The target is an LXG domain-containing protein from Enterococcus, and the binder is an antibody Fv with one heavy and one light chain.

Target sequence: MLTDDLKKIIELLLKVNRLYENKIFDASEILELKENTEGMYTELSNLKNTINTLNSMESKDAEELVSSFVGLYSDLNMIIDNVTEVKEFLVQGFPNMERIYEEQTGKKLDS

Starting heavy and light chains, each numbered sequentially from its first residue: VH: EVQLLESGGGLVQPGGSLRLSCAASGFKVQFRDMAWVRQAPGKGLEWVSLLSYEGGDTYYADSVKGRFTISRDNSKNTLFLQMNRLRVEDTAVYFCVRVRLGPSRSFPLWGRGTLVTVSS VL: DIQMTQSPSTLSASVGDRVTMTCRASQTIIVDLAWYQQKPGKAPKLLIYQAFRLESGIPSRFSGSGSGTEFTLTISSLQPDDVATYYCQQYFSPPTFGLGTKVEIK

The predicted pose of the binder on its target:
Amino acid sequence: MLTDDLKKIIELLLKVNRLYENKIFDASEILELKENTEGMYTELSNLKNTINTLNSMESKDAEELVSSFVGLYSDLNMIIDNVTEVKEFLVQGFPNMERIYEEQTGKKLDS
Amino acid sequence: EVQLLESGGGLVQPGGSLRLSCAASGFKVQFRDMAWVRQAPGKGLEWVSLLSYEGGDTYYADSVKGRFTISRDNSKNTLFLQMNRLRVEDTAVYFCVRVRLGPSRSFPLWGRGTLVTVSS
Amino acid sequence: DIQMTQSPSTLSASVGDRVTMTCRASQTIIVDLAWYQQKPGKAPKLLIYQAFRLESGIPSRFSGSGSGTEFTLTISSLQPDDVATYYCQQYFSPPTFGLGTKVEIK
Repeated sequence: MLTDDLKKIIELLLKVNRLYENKIFDASEILELKENTEGMYTELSNLKNTINTLNSMESKDAEELVSSFVGLYSDLNMIIDNVTEVKEFLVQGFPNMERIYEEQTGKKLDS
Repeated sequence: EVQLLESGGGLVQPGGSLRLSCAASGFKVQFRDMAWVRQAPGKGLEWVSLLSYEGGDTYYADSVKGRFTISRDNSKNTLFLQMNRLRVEDTAVYFCVRVRLGPSRSFPLWGRGTLVTVSS
Repeated sequence: DIQMTQSPSTLSASVGDRVTMTCRASQTIIVDLAWYQQKPGKAPKLLIYQAFRLESGIPSRFSGSGSGTEFTLTISSLQPDDVATYYCQQYFSPPTFGLGTKVEIK
């Protein structure tokens, strides 16, 4: 499931950070990521309900159609929000990752 | 602790200029969409400007376009609003805000605000 | 510009009452709407985004509903701490805010 993959990515990034003595991401960045992705699991439960409604739709019901499309719009926005938060968390670690690379190899990591 | 702290407000005459600063702590402004929102005394809220972190694109409300400039200094972790050719109707408390990343573009983080008074 | 109309402008209720206020957009914004609470001398605080999604740390007595052009903020049981002005804001286009609903306790 996408939620499980995102949670796994977060867990693995934090594991790597501990391996590098917490020098890639600081505690405030970690706390903010956790706060900003809070509720991700509930949001994907809503998507499953929307999918079930669309899948079971066999008759014309304009109210059900509208609520399903609005729900899907909102669910997809929340997925993008959460993916974006994880991506930006990763980006915040790049300066420290570059510094660690230079310290360990003696080489610069050019862009 | 994640915070935004505005400064640089004050009294200025019409036609004058003022530069607002917003110091961020607990996160890096270079990785967030940032904005300014203002509130005239006893009035509602008005979006003023936005700085996009990707590409550094700038956006302005029609009421300030051509007069105000949003910018940032990443080394100081500070957002700025340069206000030129100020008018009486620019009198307001100016809030620095962080914009939620992604399509749910609400303002989850606000500074305390700084008062700008434009009066002769 | 998408204009946001809030009603009522002022609302008085007793502690424990169910309180509702409305926000109308001049054109459809689907669910791209946020609700804010502002107390005198303070910055606004985000309560609800995407019309119905509760922001982290906000009490569950706050809820939002609606889509298209009509939106409602509900406080299921009014508390003294809820005395404030409430603003809606659309973000379907460049952001605009309603003029606010001031909530008072009788």

Every structure and every change in binding described here is computed by a structure prediction model; nothing has been measured.

Q: What does S to E at position 104 of the heavy chain do? S104 sits in CDR-H3, where both its backbone and its side chain hydrogen-bond to D81 of the target.

A: The variant is predicted to bind more weakly, so the parent sequence stays as it was. The model finds no reliable placement for E104, and neither hydrogen bond can be counted on. A likely reason is charge: glutamate and the target's D81 are both negative and should repel each other.

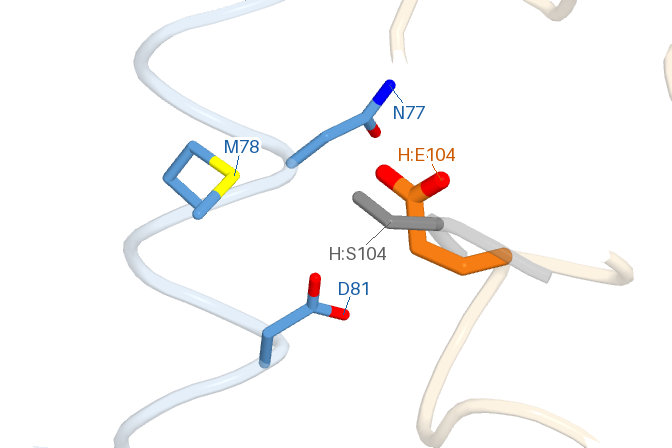
Heavy S104E beside target residues N77, M78 and D81, with the old side chain in gray, the new one in orange and the target in blue. The close-ups each come from a single predicted structure, whose polar contacts are dashed; the description keeps to bonds found in a majority of the models.

Q: How does the interface respond to Y to W at position 53 of the heavy chain, made together with F to Y at position 92 of the light chain? Y53, in CDR-H2, hydrogen-bonds to the target's E88 and rests against it. F92, in CDR-L3, makes only slight contact with the target's Y73.

A: The prediction shows essentially no change, and the parent sequence is kept. W53 still lies against E88 but no longer hydrogen-bonds to it, while Y92 touches Y73 as lightly as F92 did. Perhaps the broad aromatic surface of tryptophan makes up for the lost hydrogen bond, though the paired mutation leaves that open.

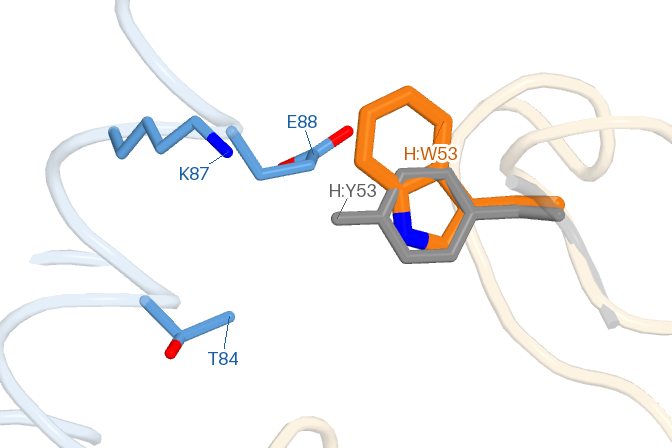
Heavy Y53W near target residues T84, K87 and E88.

Q: What follows from P to T at position 103 of the heavy chain, combined with V to T at position 31 of the light chain? P103, in CDR-H3, packs against the target's N77 and I80. V31, in CDR-L1, packs against the target's Y73.

A: This variant comes out ahead in the prediction and becomes the new parent sequence. T103 keeps the packing on N77 and I80 and adds hydrogen bonds: its side chain to the backbone of N77 and to D81, and its own backbone to D81 as well. T31 has only light contact with V70, Y73 and S74. The gain probably owes something to the hydrogen bonds at 103, since proline has neither a side-chain hydroxyl nor a backbone N-H to offer. The two mutations were made together, however, so their shares can't be separated.

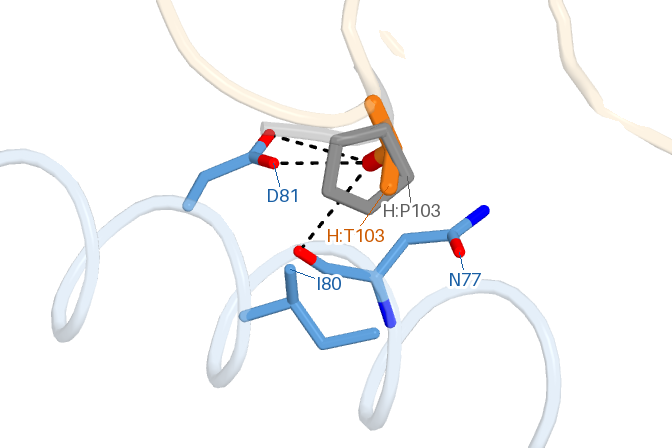
Heavy P103T with target residues N77, I80 and D81.

Q: What does D to F at position 32 of the light chain do? D32 is in CDR-L1, where it hydrogen-bonds to the target's Y73 and packs against it.

A: The variant is predicted to bind far more weakly, and the parent sequence is unchanged. The model can't place F32 with any confidence. Phenylalanine is bulkier than aspartate and has no polar group to replace the hydrogen bond to Y73, which probably accounts for at least part of the drop. As this mutation was made alone, the loss belongs to position 32.

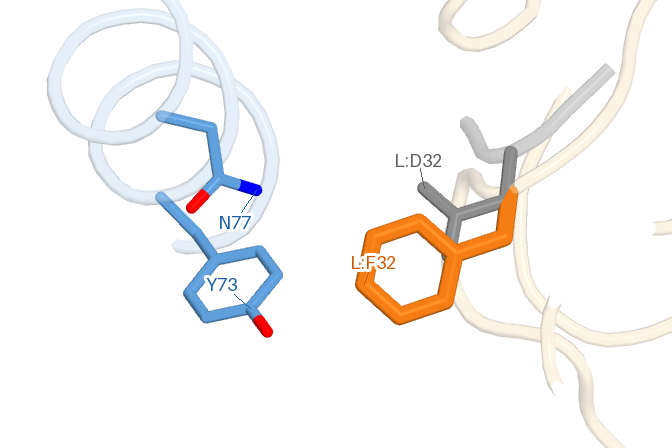
Light D32F near target residues Y73 and N77.

Q: What if heavy position 104 carries a positive charge instead, S to R, alongside S to G at position 56 of the light chain? S104 still makes its two hydrogen bonds to the target's D81. S56, in CDR-L2, hydrogen-bonds to the target's E38.

A: The variant comes out behind in the prediction, so the parent sequence carries on. R104 does form a salt bridge with D81 and packs on D81 and M78, but G56 has no lasting contact with the target. Elsewhere, heavy T103 loses its hydrogen bond to the backbone of N77. One reading is that a long arginine crowds a spot that suits a small side chain, although the loss at light position 56 may matter too.

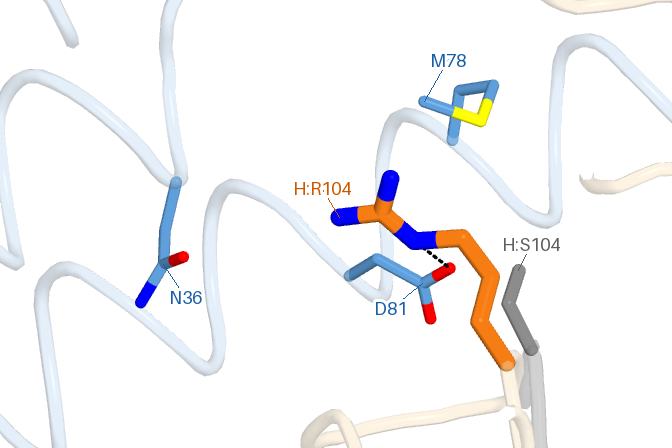
Heavy S104R with target residues N36, M78 and D81.

Q: How does the shorter acid fare at heavy position 104, S to D, together with E to I at heavy position 54? S104 hydrogen-bonds to D81 as before, and E54, in CDR-H2, forms a salt bridge with the target's K87.

A: Much worse: the variant is predicted to bind far more weakly, and the parent sequence holds. D104 keeps its backbone hydrogen bond to D81, but its side chain now sets one negative charge close to another. I54 only grazes K87, having no charge with which to pair. Both changes look unfavorable, and the prediction doesn't say which costs more.

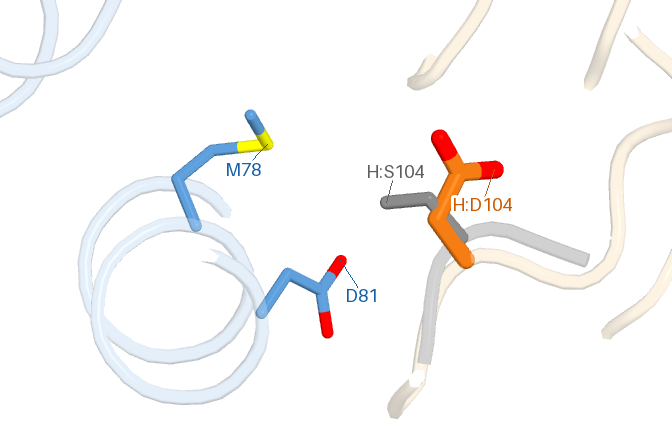
Heavy S104D beside target residues M78 and D81.

Q: What comes of E to D at position 54 of the heavy chain, with G to S at heavy position 102? E54 forms its salt bridge with the target's K87, while G102, in CDR-H3, lightly touches the target's D81 and T84.

A: The variant is predicted to bind more weakly, and the parent sequence remains. D54 keeps the negative charge but has no stable contact with the target, perhaps because its side chain is shorter. S102 makes only slight contact with D81. Nearby, heavy G26 loses its backbone hydrogen bond to S28, and heavy L101 shifts its packing from E88 to D81, so the cause may be spread over several residues.

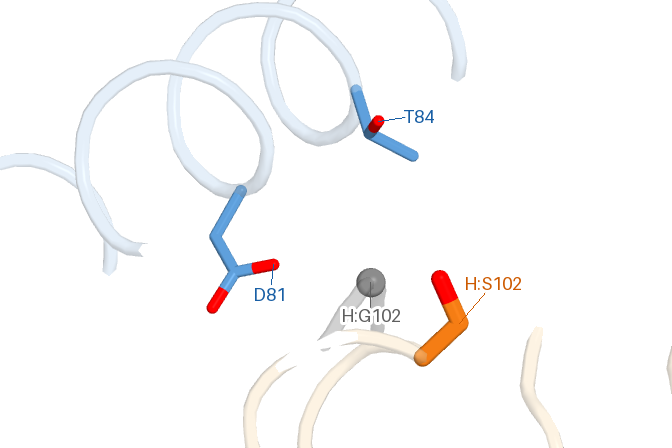
Heavy G102S near target residues D81 and T84.

Q: What does F to R at position 31 of the heavy chain do, in company with S to T at heavy position 104? F31, in CDR-H1, packs on the target's V91 and Q92. S104 makes its backbone and side-chain hydrogen bonds to D81.

A: The pair comes out ahead in the prediction and is carried forward as the new parent sequence. R31 forms a salt bridge with E88 and still packs on V91, while T104 retains both hydrogen bonds to D81. The new pairing of opposite charges at 31 is a plausible source of the gain, but the variant doesn't isolate it from the change at 104. The gain comes even though heavy K28 loses its salt bridge with E29.

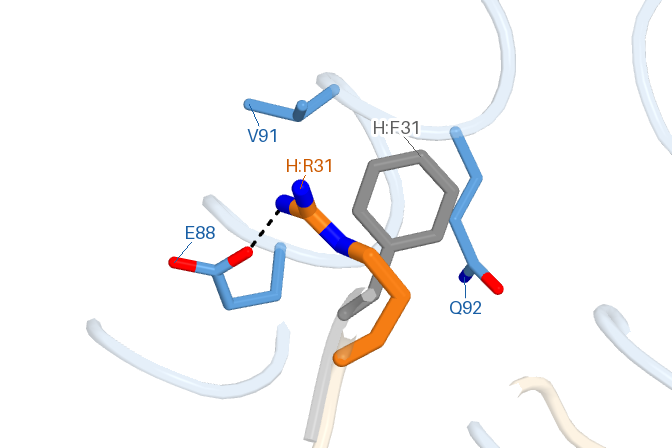
Heavy F31R with target residues E88, V91 and Q92.

Q: Can another positively charged residue stand in at heavy position 31, R to K, when light position 50 also changes from Q to M? R31 has its salt bridge with the target's E88 and its packing on V91. Q50, in CDR-L2, hydrogen-bonds to the target's S74 and packs on M78.

A: The variant is predicted to bind more weakly, so the parent sequence is retained. K31 has no steady contact with the target, and M50 packs on N77 and M78 without the hydrogen bond to S74. Lysine has the same charge as arginine but a smaller, less extended charged group, which may make the pairing with E88 harder to hold. The lost polar contact at light position 50 could contribute as well.

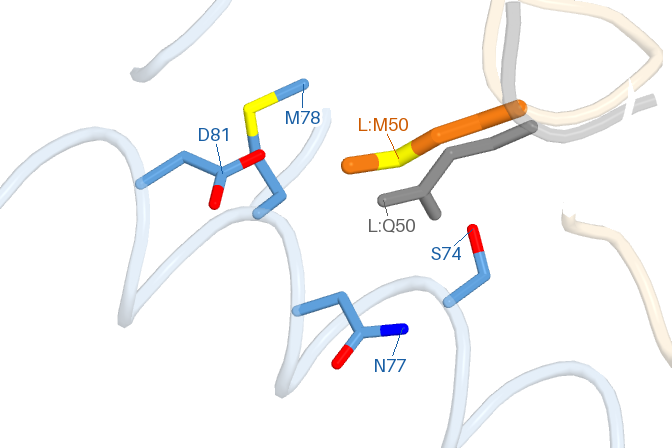
Light Q50M near target residues S74, N77, M78 and D81.

Q: What does P to R at position 108 of the heavy chain do? P108 lies toward the end of CDR-H3 and has no steady contact with the target.

A: The variant is predicted to bind more tightly and becomes the parent sequence. R108 itself only brushes E35 and N36. The clearer differences are elsewhere: heavy R100 now forms salt bridges with E43 and D81, and heavy K28 regains its salt bridge with E29. Added positive charge facing an acidic stretch of the target may help, but the direct contacts of R108 don't fully explain the gain.

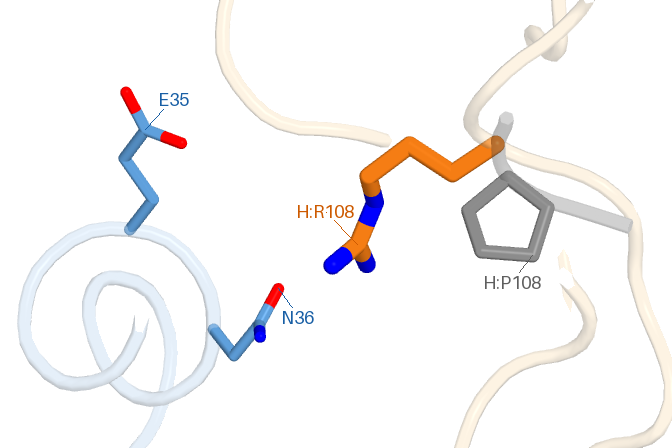
Heavy P108R with target residues E35 and N36.

Q: How do F to L at position 27 of the heavy chain and I to P at position 30 of the light chain behave together? F27, in CDR-H1, lightly touches the target's E32, and I30, in CDR-L1, packs on the target's Y73.

A: The prediction barely moves, and the parent sequence stays. L27 remains a light contact, now with S28 and E32, and P30 still packs on Y73. Salt bridges rearrange around them: heavy K28 pairs with D26 instead of E29, R31 adds E29, and R100 gives up D81. Both replacements are still nonpolar, which may be why so little changes overall.

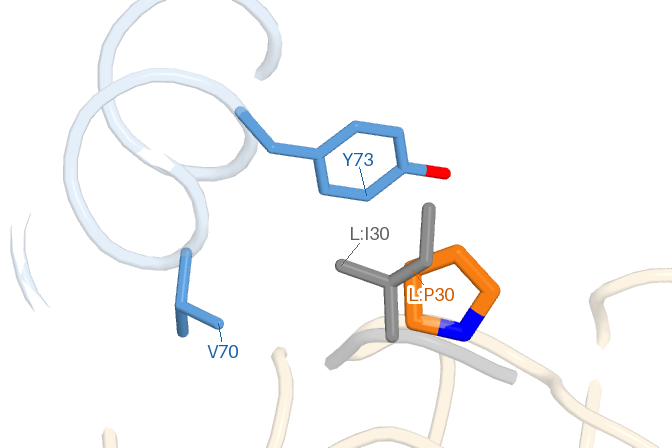
Light I30P beside target residues V70 and Y73.

Q: What does G to Y at position 26 of the heavy chain do? G26, in CDR-H1, has slight contact with the target's S28 and E32.

A: The variant comes out level with the parent sequence, which is kept. Y26 packs on S28, so a larger side chain does find a surface, yet the extra contact brings no predicted benefit. The contacts don't show what offsets it.

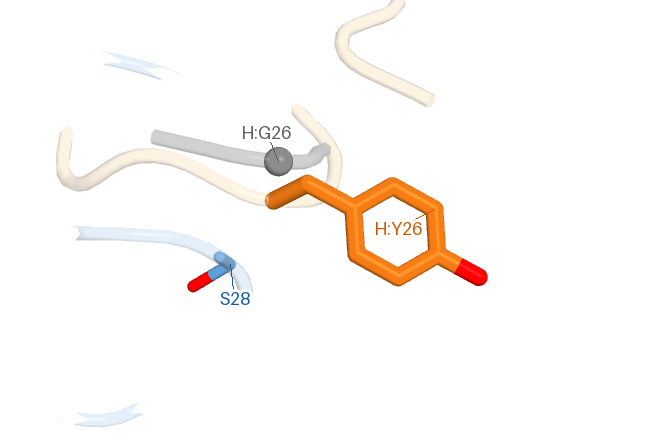
Heavy G26Y near target residue S28.

Q: What if heavy position 31 goes from R to F, while heavy position 106 goes from S to R? R31 forms the salt bridge with the target's E88 and packs on V91. S106, in CDR-H3, has no stable target contact.

A: The variant is predicted to bind more weakly, and the parent sequence is unchanged. F31 packs on E88 and Q92 but can't form a salt bridge. R106 gains one with D81, while heavy R100 loses its salt bridges with E43 and D81 and pairs with E85 instead. The lost charge at 31 is a likely factor, though the reshuffled arginines may be another.

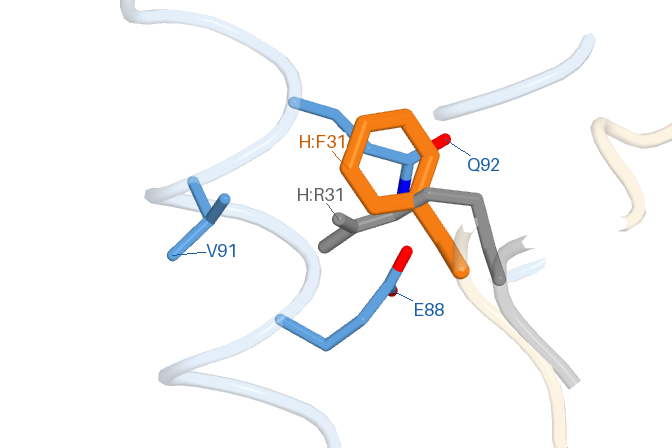
Heavy R31F, made alongside S106R, with target residues E88, V91 and Q92.

Q: What do T to P at position 103 of the heavy chain and T to I at position 31 of the light chain do together? T103 packs on the target's N77 and I80 and hydrogen-bonds to D81 through both backbone and side chain. T31 lightly touches V70, Y73 and S74.

A: This variant comes out behind in the prediction, and the parent sequence stands. P103 keeps the packing but loses both hydrogen bonds to D81. I31 packs more fully on V70, Y73 and S74, which evidently doesn't compensate. The missing hydrogen bonds are the likelier cause, although the mutations weren't tried separately.

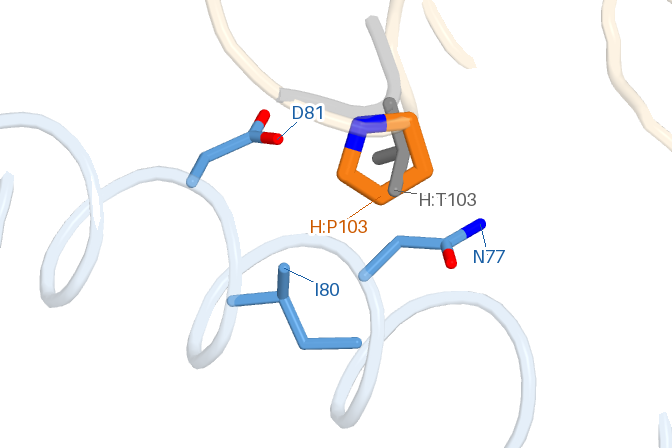
Heavy T103P with target residues N77, I80 and D81.

Q: And R to F at heavy position 31 when the partner is R to G at heavy position 105? R31 has the same salt bridge with E88 and packing on V91, and R105, in CDR-H3, has no steady contact with the target.

A: The variant is predicted to bind far more weakly, so the parent sequence is kept. F31 packs on V91 and Q92, again without a salt bridge, and G105 makes no lasting contact. Heavy R100 also loses its salt bridge with E43. Removing two positive charges from a binder that faces many acidic residues probably hurts, but how much each one matters is unresolved.

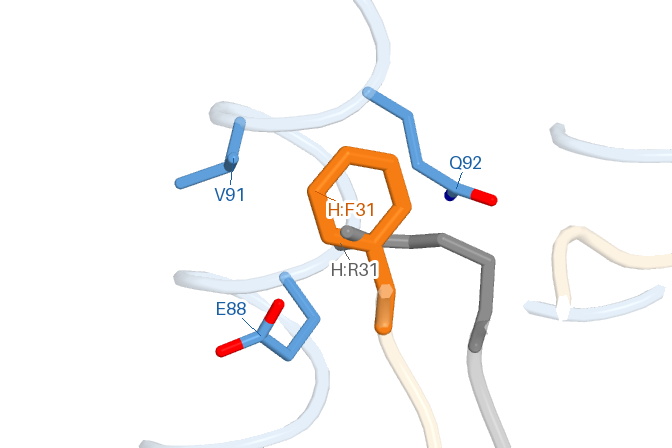
Heavy R31F, made alongside R105G, with target residues E88, V91 and Q92.

The best design overall is the parent sequence left standing here, which is predicted to bind far more tightly than the start. It carries F31R, P103T, S104T and P108R in the heavy chain and V31T in the light chain.

Final heavy and light chains: VH: EVQLLESGGGLVQPGGSLRLSCAASGFKVQRRDMAWVRQAPGKGLEWVSLLSYEGGDTYYADSVKGRFTISRDNSKNTLFLQMNRLRVEDTAVYFCVRVRLGTTRSFRLWGRGTLVTVSS VL: DIQMTQSPSTLSASVGDRVTMTCRASQTIITDLAWYQQKPGKAPKLLIYQAFRLESGIPSRFSGSGSGTEFTLTISSLQPDDVATYYCQQYFSPPTFGLGTKVEIK

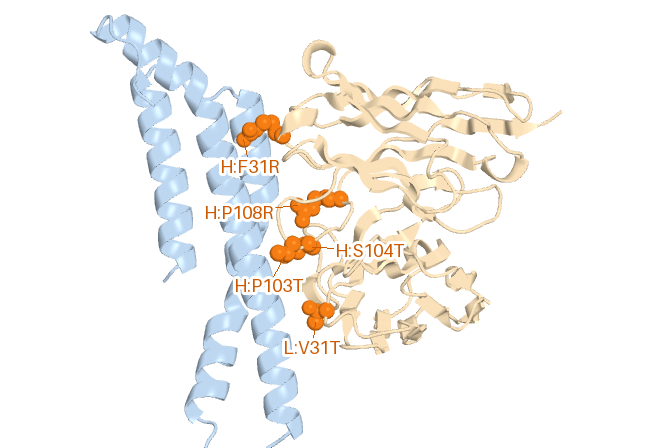
The whole final complex, with the target in pale blue, the binder in pale orange and the side chains that differ from the start as orange spheres.

What does this target want from a binder? Its surface here is rich in acidic residues, and the predictions favor positive charge facing them. In the heavy chain, K28, R32, R98 and R100 all form salt bridges with target acids. Position 31 appears to want arginine in particular: lysine and phenylalanine both came out behind, though always with a second mutation present.

Around the target's D81, the predictions favor small side chains with a hydroxyl. Threonine at heavy 103 and serine or threonine at heavy 104 hydrogen-bond there while fitting the space. Acids at 104 are best avoided, and arginine there fared poorly too, if only in a pair. Proline at 103 gives up the hydrogen bonds.

In the light chain, D32 is worth keeping for its contact with Y73, and a bulky aromatic there is the clearest thing to avoid. Q50 and S56 supply hydrogen bonds to S74 and E38, and the variants that lost them came out behind, again alongside other mutations. Heavy 26 and 53 look more tolerant, as does the nonpolar contact at light 30. Heavy 108 shows that a residue with little direct contact can still matter in the prediction.